Mutating a nanobody against a T9SS type A sorting domain-containing protein

The target was a T9SS type A sorting domain-containing protein from the Bacteroidota/Chlorobiota group.

Target sequence: MGEIPENYSIQQNYPNPFNPSTKFTFSLPEENKVVINVFNAMGELVKEIDKGILSHGYFEQDFEMGTESSGMYFCQVLCTNTISGRTKSLTIKMVLMK

Starting nanobody, numbered sequentially like the target: QVQLVESGGGLVQPGGSLRLSCAASGFTISMATMGWYRQAPGKQRELVARFIFGRGTLYADSVKGRFTISGDNAKNTVYLQMNSLKPEDTAVYYCNAEKFSIFTSDDEQDYWGQGTQVTVSS

Structure prediction before any mutation:
Amino acid sequence: MGEIPENYSIQQNYPNPFNPSTKFTFSLPEENKVVINVFNAMGELVKEIDKGILSHGYFEQDFEMGTESSGMYFCQVLCTNTISGRTKSLTIKMVLMK
Amino acid sequence: QVQLVESGGGLVQPGGSLRLSCAASGFTISMATMGWYRQAPGKQRELVARFIFGRGTLYADSVKGRFTISGDNAKNTVYLQMNSLKPEDTAVYYCNAEKFSIFTSDDEQDYWGQGTQVTVSS
Repeated sequence: MGEIPENYSIQQNYPNPFNPSTKFTFSLPEENKVVINVFNAMGELVKEIDKGILSHGYFEQDFEMGTESSGMYFCQVLCTNTISGRTKSLTIKMVLMK
Repeated sequence: QVQLVESGGGLVQPGGSLRLSCAASGFTISMATMGWYRQAPGKQRELVARFIFGRGTLYADSVKGRFTISGDNAKNTVYLQMNSLKPEDTAVYYCNAEKFSIFTSDDEQDYWGQGTQVTVSS
């Protein structure tokens, strides 16, 4: 496996469950505009991180959620290809256990 | 039922301006990736602009600085403001929406409007 990923991917966050900090990695096989959204179990957006334009590679994202309630959260990484404009959605479930 | 209805196309002289509108129904545009594509005769459909989750933007190099994508959440409508139009911008312009599940990866749903003609000619 080289430095350039073959596919879009996301790894489960670690630690999980977490309190209040965790991190995950995701991969891009080509240049994308990336936005990360975090939703609670009711589908409400609670955090948004604009990563701007990222080249191919592997990326690590840290989270701190001390102001949020214990519970289940969904982390969505939206990757929009800068040439085609098409979007790939990568999602993991995270558990905050204070 | 998802619907995308484009309007605002027409005939305009080089250097002129047009504003295209894409009125969406059946979903909320702030929860989707919206965009404009165009197709000239004999060419492939190409990206013009994306409006990602109601705030992020992406433009094709050929239109940067001249075109602006924006949205009005209250009207559930996305706009493409086209300034400094050139004959090369002549095409059918299509609105596109991509919807995603917040719970699962790779669950995108893709919708297209019927298109609106833009003709830039003296």

Every structure and binding outcome described here was computed, and none was measured.

Variant Phe53Tyr/Gly56Leu/Thr104Gly was predicted to be an improved binder. In CDR2, Tyr53 kept the old ring's contact with target Leu78 and traded contact with target Asn37 for a hydrogen bond to Gln76. Leu56 lay against target Lys33, Val35 and Asp50, where glycine had only grazed Lys33. In CDR3, position 104 stayed marginal, and Ser105 lost its hydrogen bond to the backbone of target Thr91. The added CDR2 contacts probably outweighed that loss, and all three mutations were carried forward.

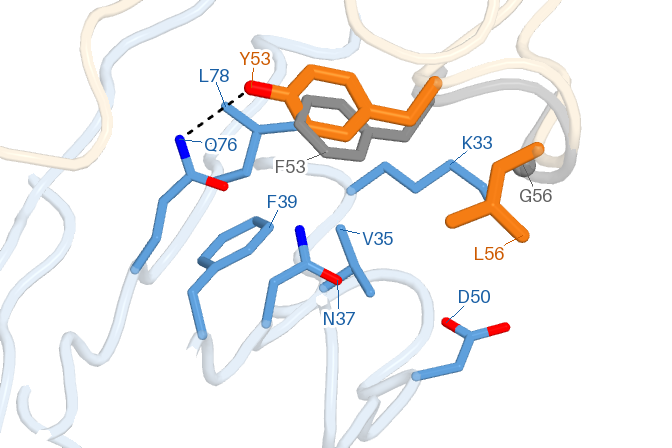
Phe53Tyr and Gly56Leu with target Lys33, Val35, Asp50, Gln76 and Leu78, showing old side chains in gray, new ones in orange and target residues in blue. Only one of the repeated predictions is pictured each time, with dashes for its possible hydrogen bonds; the text follows the consensus of the predictions, so the two can differ.

The computed verdict on Thr28Ser was essentially unchanged binding. Neither side chain at this CDR1 position made steady contact with the target, so removing a methyl group presumably mattered little. Thr28 was retained.

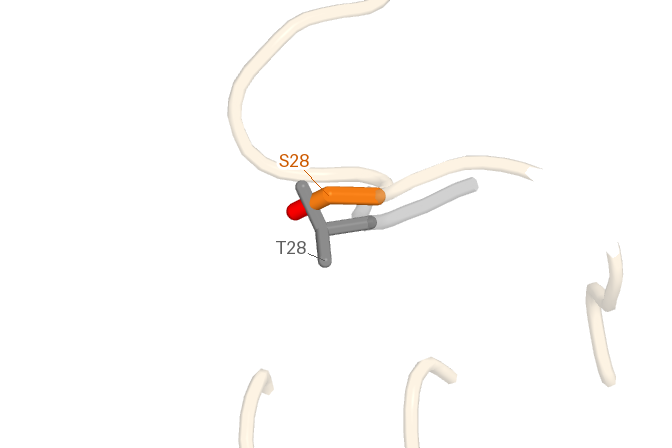
Thr28Ser, with no target residue near enough to be drawn.

After Arg55Ile, the predicted affinity was far lower. Arg55 in CDR2 had rested against target Glu48 and formed a salt bridge with it, whereas isoleucine only brushed Glu48 and Val35. A shorter, nonpolar side chain offers a carboxylate no partner, which probably explains the loss. Arg55 stayed.

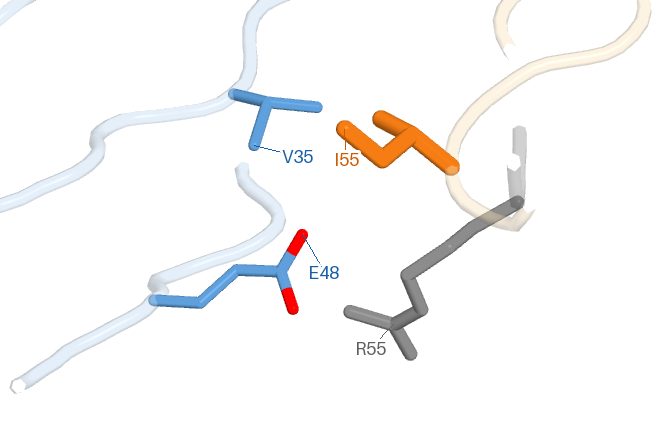
Arg55Ile with target Val35 and Glu48.

Thr33Val was classed as affinity-enhancing in the prediction. Threonine at this CDR1 position had scarcely reached target Leu78 and Thr87, while valine settled against Thr87. The two side chains have similar shapes, so a methyl in place of a hydroxyl apparently suited this partly nonpolar spot. Val33 joined the best design so far.

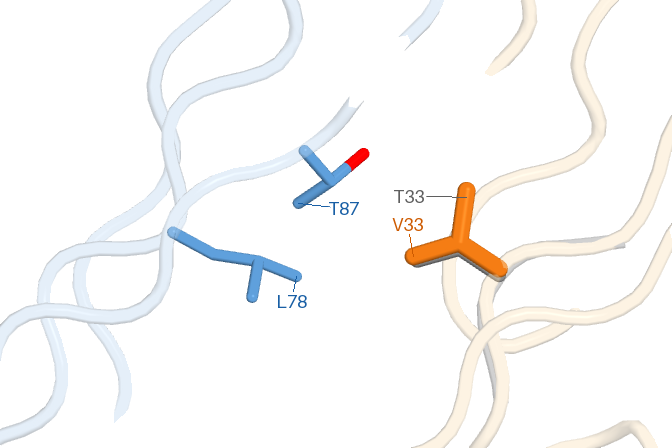
Thr33Val with target Leu78 and Thr87.

Of the best design so far and Asn96Gln/Phe100Met/Phe103Ala, the former was predicted to bind far better. The variant adopted a different pose. In CDR3, Gln96 lost the asparagine's hydrogen bond to target Arg86, and Met100 met target Phe39, Gln76 and Thr91 instead of Leu78, Thr87 and Ser89. Ala103 gave up the ring's contact with target Phe74 and formed a backbone hydrogen bond with Thr91. Removing two aromatic rings and a polar contact together may have unseated the loop, and the variant was dropped.

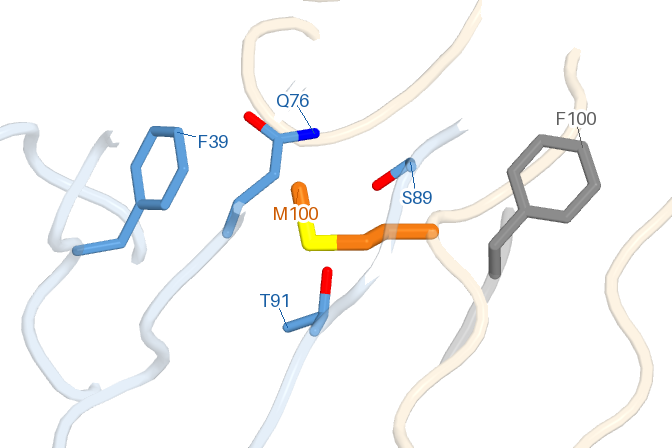
Phe100Met with target Phe39, Gln76, Ser89 and Thr91, the old binder laid onto the new pose.

The binder bearing Arg50Gly/Leu56Gly/Leu58Tyr was expected to engage the target far less tightly than the best design so far. Arg50 had hydrogen-bonded to the backbone of target Gly85, Leu56 had covered target Lys33, Val35 and Asp50, and Leu58 had touched target Thr82. The variant could not be placed reliably, so its contacts were unknown. Since the starting design had tolerated Gly56, the other two CDR2 mutations were the likelier causes. None was kept.

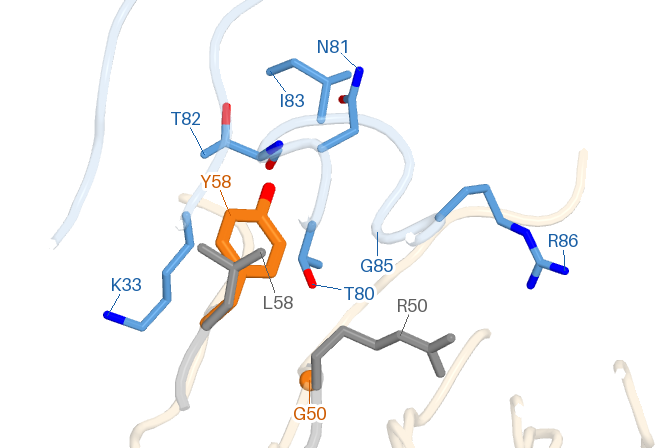
Leu58Tyr and Arg50Gly with target Lys33, Thr82, Gly85 and Arg86, the variant laid onto the earlier design's pose.

Variant Arg55Asn/Leu56Tyr/Glu98Gln behaved in the model much like the best design so far. Asn55 lost the salt bridge to target Glu48, but Tyr56 kept the leucine's contacts and added a hydrogen bond to that glutamate. In CDR3, Gln98 lost the salt bridge to target Arg86 and one hydrogen bond to Thr87, while keeping the bond to the Thr87 backbone. Tyrosine may have compensated by giving Glu48 a new partner. The mutations were not adopted.

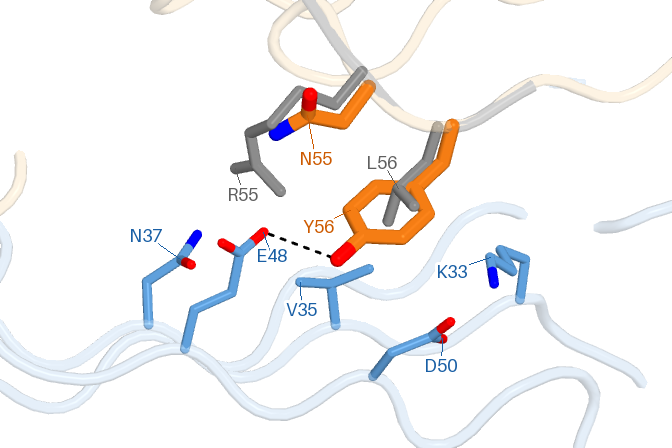
Leu56Tyr and Arg55Asn with target Lys33, Val35, Glu48 and Asp50.

For Leu56Ala/Ile102Ser/Glu108Ala, the computed verdict was improved binding. Ala56 only skimmed the leucine's former partners. In CDR3, Ser102 kept contact with target Phe39 but not Gly43, and Ala108 lost the glutamate's faint contacts with target Thr87, Lys88 and Ser89. Elsewhere, binder Ser101 gained a backbone hydrogen bond to target Gln76, binder Phe103 reached target Gly43, and binder Ile52 shifted from target Thr80 to Val35. Smaller side chains may have let their neighbors settle, though no single mutation could be credited. All three were carried forward.

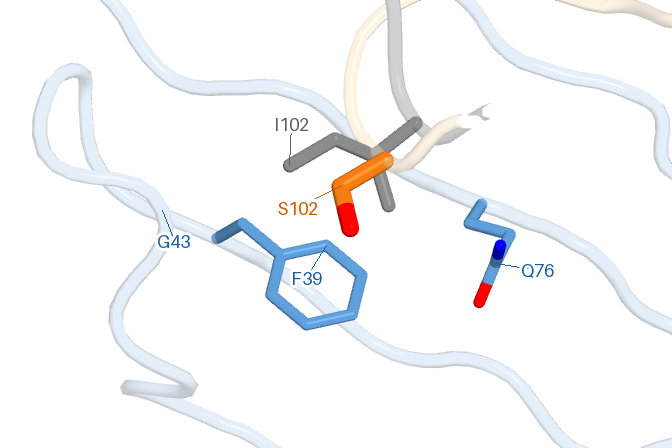
Ile102Ser with target Phe39, Gly43 and Gln76.

With Arg50Lys/Ile52Thr/Ser105Tyr, the modelled affinity fell sharply. Lys50 preserved the hydrogen bond to target Gly85, but Thr52 lost the isoleucine's nonpolar contact with target Val35. Tyr105 exchanged serine's hydrogen bond to the target Thr91 backbone, present again in the best design so far, for contacts with Phe74, Thr91 and Lys93. Despite some gains elsewhere, binder Met31 left target Phe39, and framework Tyr37 and Leu47 lost contacts with target Ser84. These scattered losses suggested a poorer overall fit, and the variant was discarded.

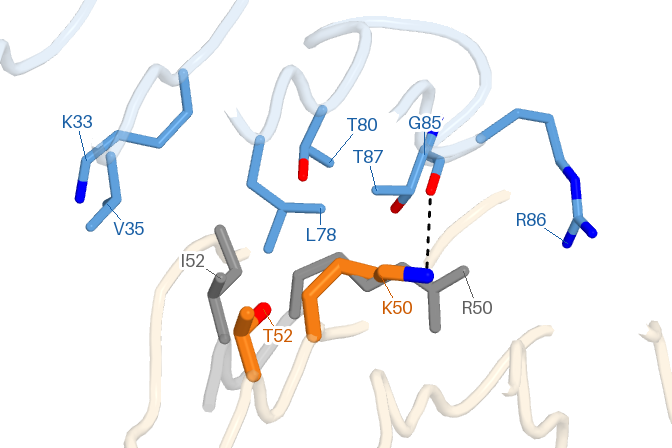
Arg50Lys and Ile52Thr with target Val35, Leu78, Thr80, Gly85 and Arg86.

Tyr53Leu/Ser102Val/Ser105Thr was classed as strongly affinity-reducing in the prediction. Leu53 still touched target Leu78 but could not hydrogen-bond to Gln76. Val102 kept contact with target Phe39, and Thr105 kept the bond to target Thr91 while adding contact with Leu90. Binder Met31 again left target Phe39, and binder Ile52 moved from target Val35 to Thr80. The missing tyrosine was the most plausible cause, and the mutations were rejected.

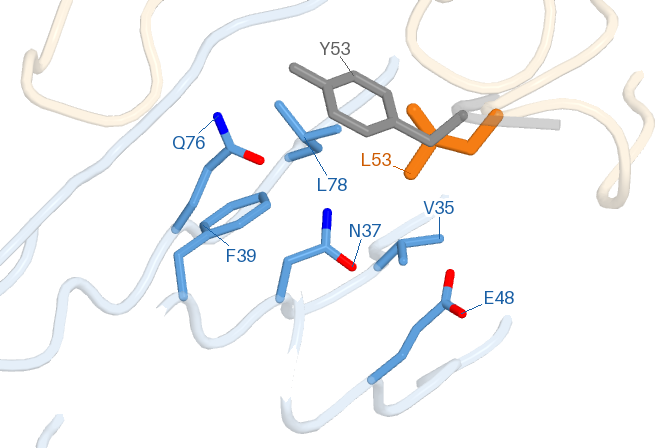
Tyr53Leu with target Asn37, Phe39, Gln76 and Leu78.

Between Tyr53Val/Ser102Ile/Ser105Ile and the best design so far, the prediction heavily favored the latter. Val53 retained only the contact with target Leu78. Ile102 moved from target Phe39 to Phe74 and Thr91, and Ile105 lay against target Lys88 and Leu90 without serine's hydrogen bond. The Ser101 bond to target Gln76 and the CDR1 contacts of Met31 and Val33 also disappeared. New nonpolar contacts apparently could not offset these losses, and the variant was set aside.

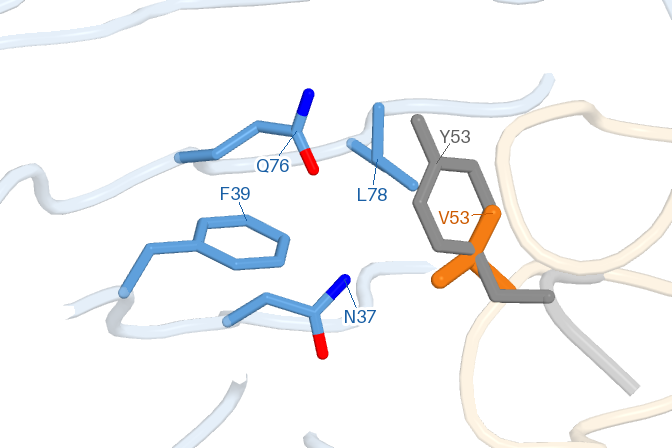
Tyr53Val with target Asn37, Phe39, Gln76 and Leu78.

The binder bearing Arg55Gly was predicted to hold the target far less tightly than the best design so far, and no dependable pose emerged. Glycine removed the side chain that had paired with target Glu48. As with isoleucine, and unlike the variant containing Asn55 and Tyr56, nothing was supplied to take over that role. Arg55 was retained.

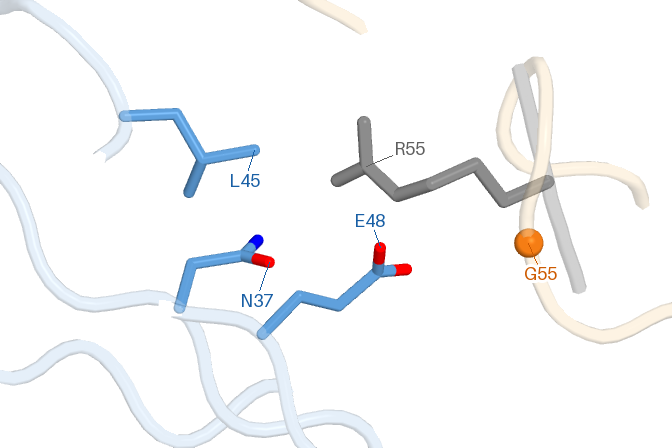
Arg55Gly with target Asn37, Leu45 and Glu48, the variant laid onto the earlier design's pose.

Variant Ser101Gly/Phe103Val/Ser105Glu was modelled as a compromised binder. Gly101 lost the backbone hydrogen bond to target Gln76, Val103 reached target Phe74 but no longer Gly43, and Glu105 lost the bond to target Thr91. Binder Ser102 also left target Phe39, and binder Gly104 lost its backbone bond to Thr91. This stretch of CDR3 seemed to have loosened as a whole, and the mutations were not kept.

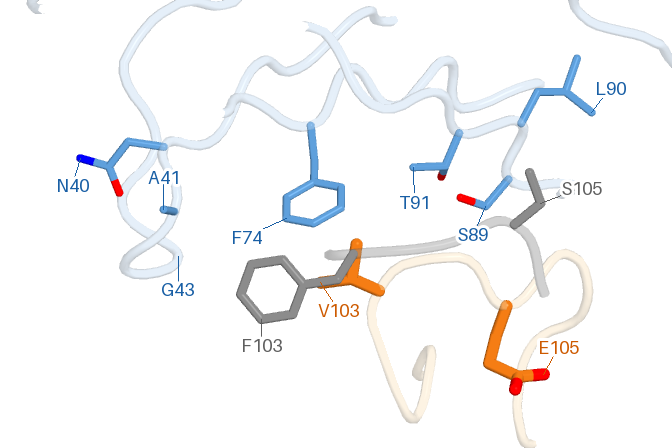
Phe103Val and Ser105Glu with target Gly43, Phe74, Ser89 and Thr91.

The computed verdict on Tyr53Ile/Glu98Gln/Ser102Ile was greatly reduced binding. Ile53 touched target Leu78 without bonding to Gln76, and Gln98 again gave up the salt bridge to target Arg86. Ile102 reached target Phe39 and Gly43, while binder Phe103 lost Gly43 and binder Ser101 lost its bond to Gln76. Gln98 and Ile102 had appeared together in a variant with unchanged predicted binding, so suspicion fell mainly on Ile53. The variant was dropped.

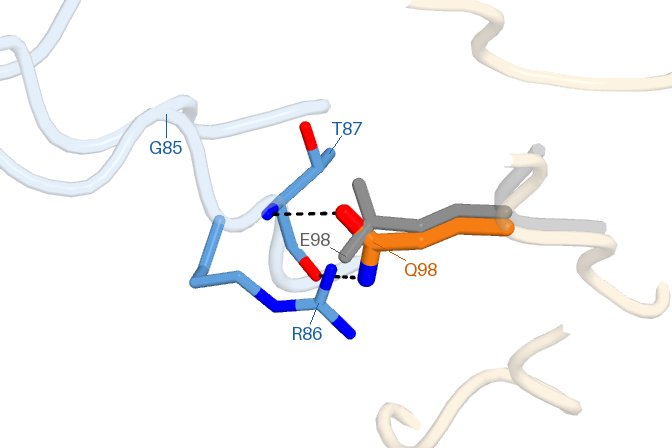
Glu98Gln with target Gly85, Arg86 and Thr87.

After Phe100Tyr/Ser102Tyr/Phe103Met, the expected affinity was lower. Tyr100 kept the ring's contacts and added hydrogen bonding to target Thr87. Tyr102 spread over target Phe39, Gly43 and Phe74 and bonded to the Ala41 backbone, while Met103 retained only Phe74. However, binder Ser101 and Gly104 lost their backbone bonds to target Gln76 and Thr91. Added bulk may have displaced the loop's backbone, at a cost the new contacts did not repay. None of the mutations was adopted.

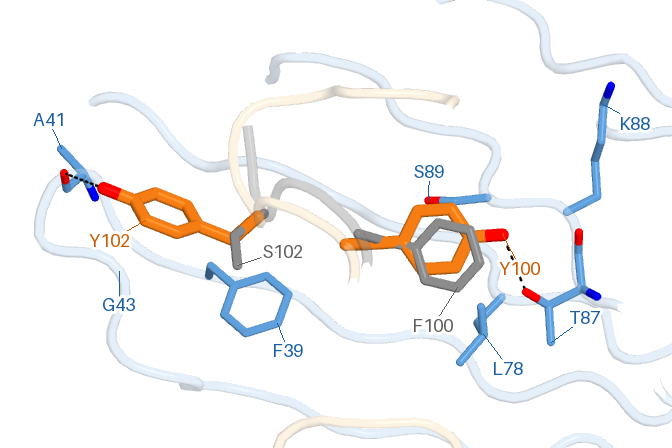
Phe100Tyr and Ser102Tyr with target Phe39, Ala41, Gly43, Leu78 and Thr87.

Tyr53His was classed as strongly affinity-reducing in the prediction. Histidine still lay against target Leu78 but hydrogen-bonded to Asn37 instead of Gln76. This single mutation showed that a ring and a hydrogen bond were not enough. Because phenylalanine had served in the starting design, a larger, less polar ring probably mattered as well as the reach to Gln76. Tyr53 stayed.

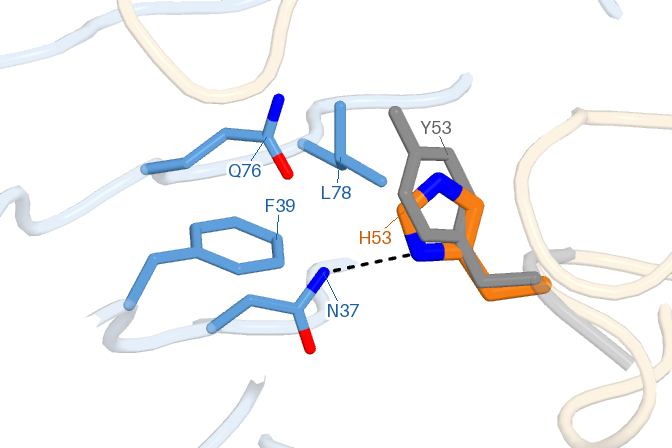
Tyr53His with target Asn37, Phe39, Gln76 and Leu78.

Of the best design so far and the Gly104Thr variant, neither was predicted to be the clearly better binder. Both residues hydrogen-bonded to target Thr91 through their backbone, which plausibly made the side chain unimportant. Gly104 was kept, but this reversion suggested that the first variant owed its gain to CDR2.

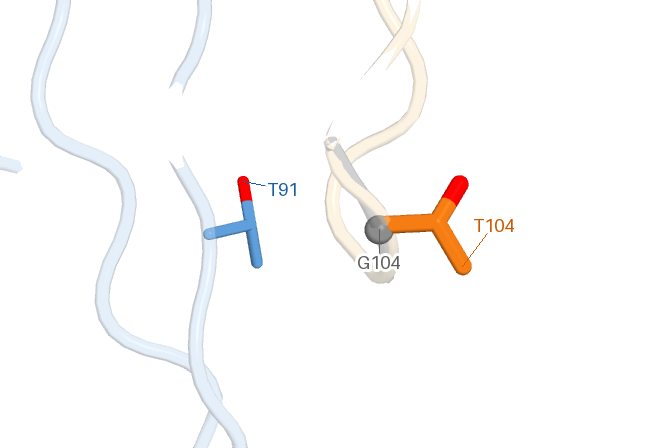
Gly104Thr with target Thr91.

The binder bearing Asn96Tyr/Ser101Asn/Asp106Trp was expected to engage the target much more weakly than the best design so far. Asn96 and Ser101 had hydrogen-bonded to target Arg86 and Gln76, respectively, and Asp106 had lightly touched target Ser89. Two bulky rings may have crowded CDR3, but without a trustworthy pose the contacts could not explain the result. The variant was discarded.

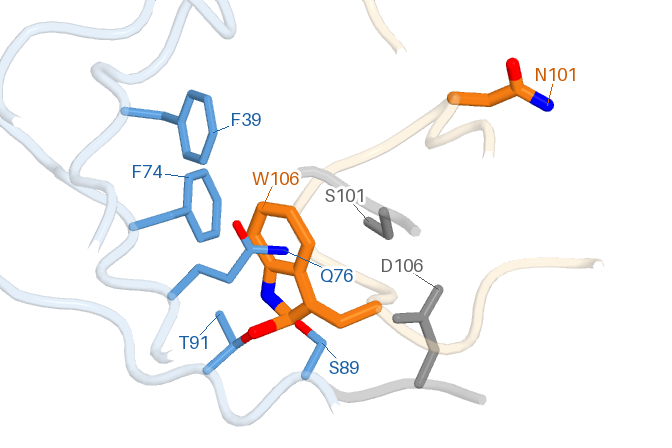
Asp106Trp and Ser101Asn with target Phe39, Gln76, Ser89 and Thr91.

Variant Phe100Val/Ser102Tyr/Phe103Leu was modelled as a severely compromised binder. Val100 touched the same target residues as phenylalanine, though presumably over less surface, and Leu103 kept target Phe74 but lost Gly43. Tyr102 added contacts with target Phe74, Gln76 and Thr91, while binder Ser101 switched its backbone bond from target Gln76 to Ser89. Framework Tyr37 also lost a hydrogen bond to target Gly85. Smaller residues at 100 and 103 around a bulky 102 apparently fitted poorly, and the variant was rejected.

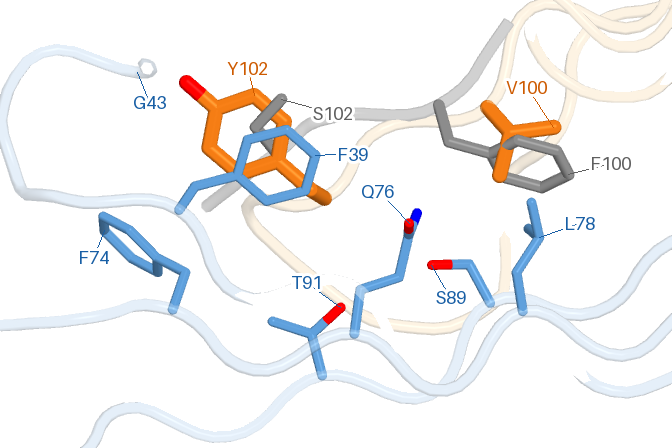
Ser102Tyr and Phe100Val with target Phe39, Phe74, Gln76, Leu78 and Ser89.

The best design overall carried Thr33Val/Phe53Tyr/Gly56Ala/Ile102Ser/Thr104Gly/Glu108Ala. It had a confidently modelled interface and was predicted to bind far better than the starting nanobody.

Final sequence: QVQLVESGGGLVQPGGSLRLSCAASGFTISMAVMGWYRQAPGKQRELVARFIYGRATLYADSVKGRFTISGDNAKNTVYLQMNSLKPEDTAVYYCNAEKFSSFGSDDAQDYWGQGTQVTVSS

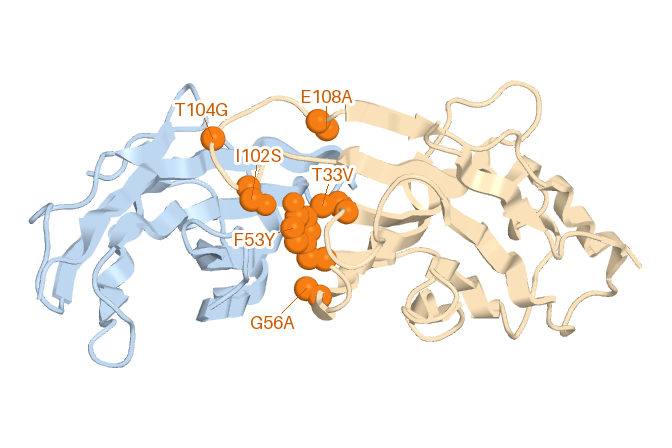
The final complex, with the target in pale blue, the binder in pale orange and side chains that differ from the start as orange spheres.

For this target, the predictions favored tyrosine at binder position 53, covering target Leu78 and bonding to Gln76, and valine at 33 against target Thr87. They also favored a polar partner for target Glu48, best supported as Arg55. Less directly, from variants with several mutations, they favored Phe100 over target Leu78, Thr87 and Ser89, Phe103 against target Phe74, and serines at 101, 102 and 105 in a loop that hydrogen-bonded to target Gln76 and Thr91. The final interface also included binder Asn96, Glu98 and Asp110 around target Arg86, binder Tyr37, Leu47 and Arg50 along target Ser84 and Gly85, and binder Ile52 against target Val35.

Binder positions 28 and 104 tolerated the substitutions tried, and 56 needed no large side chain. The predictions argued against histidine or aliphatic residues at 53, leaving target Glu48 unpartnered, replacing both CDR3 phenylalanines, and adding bulk that cost the loop its backbone hydrogen bonds.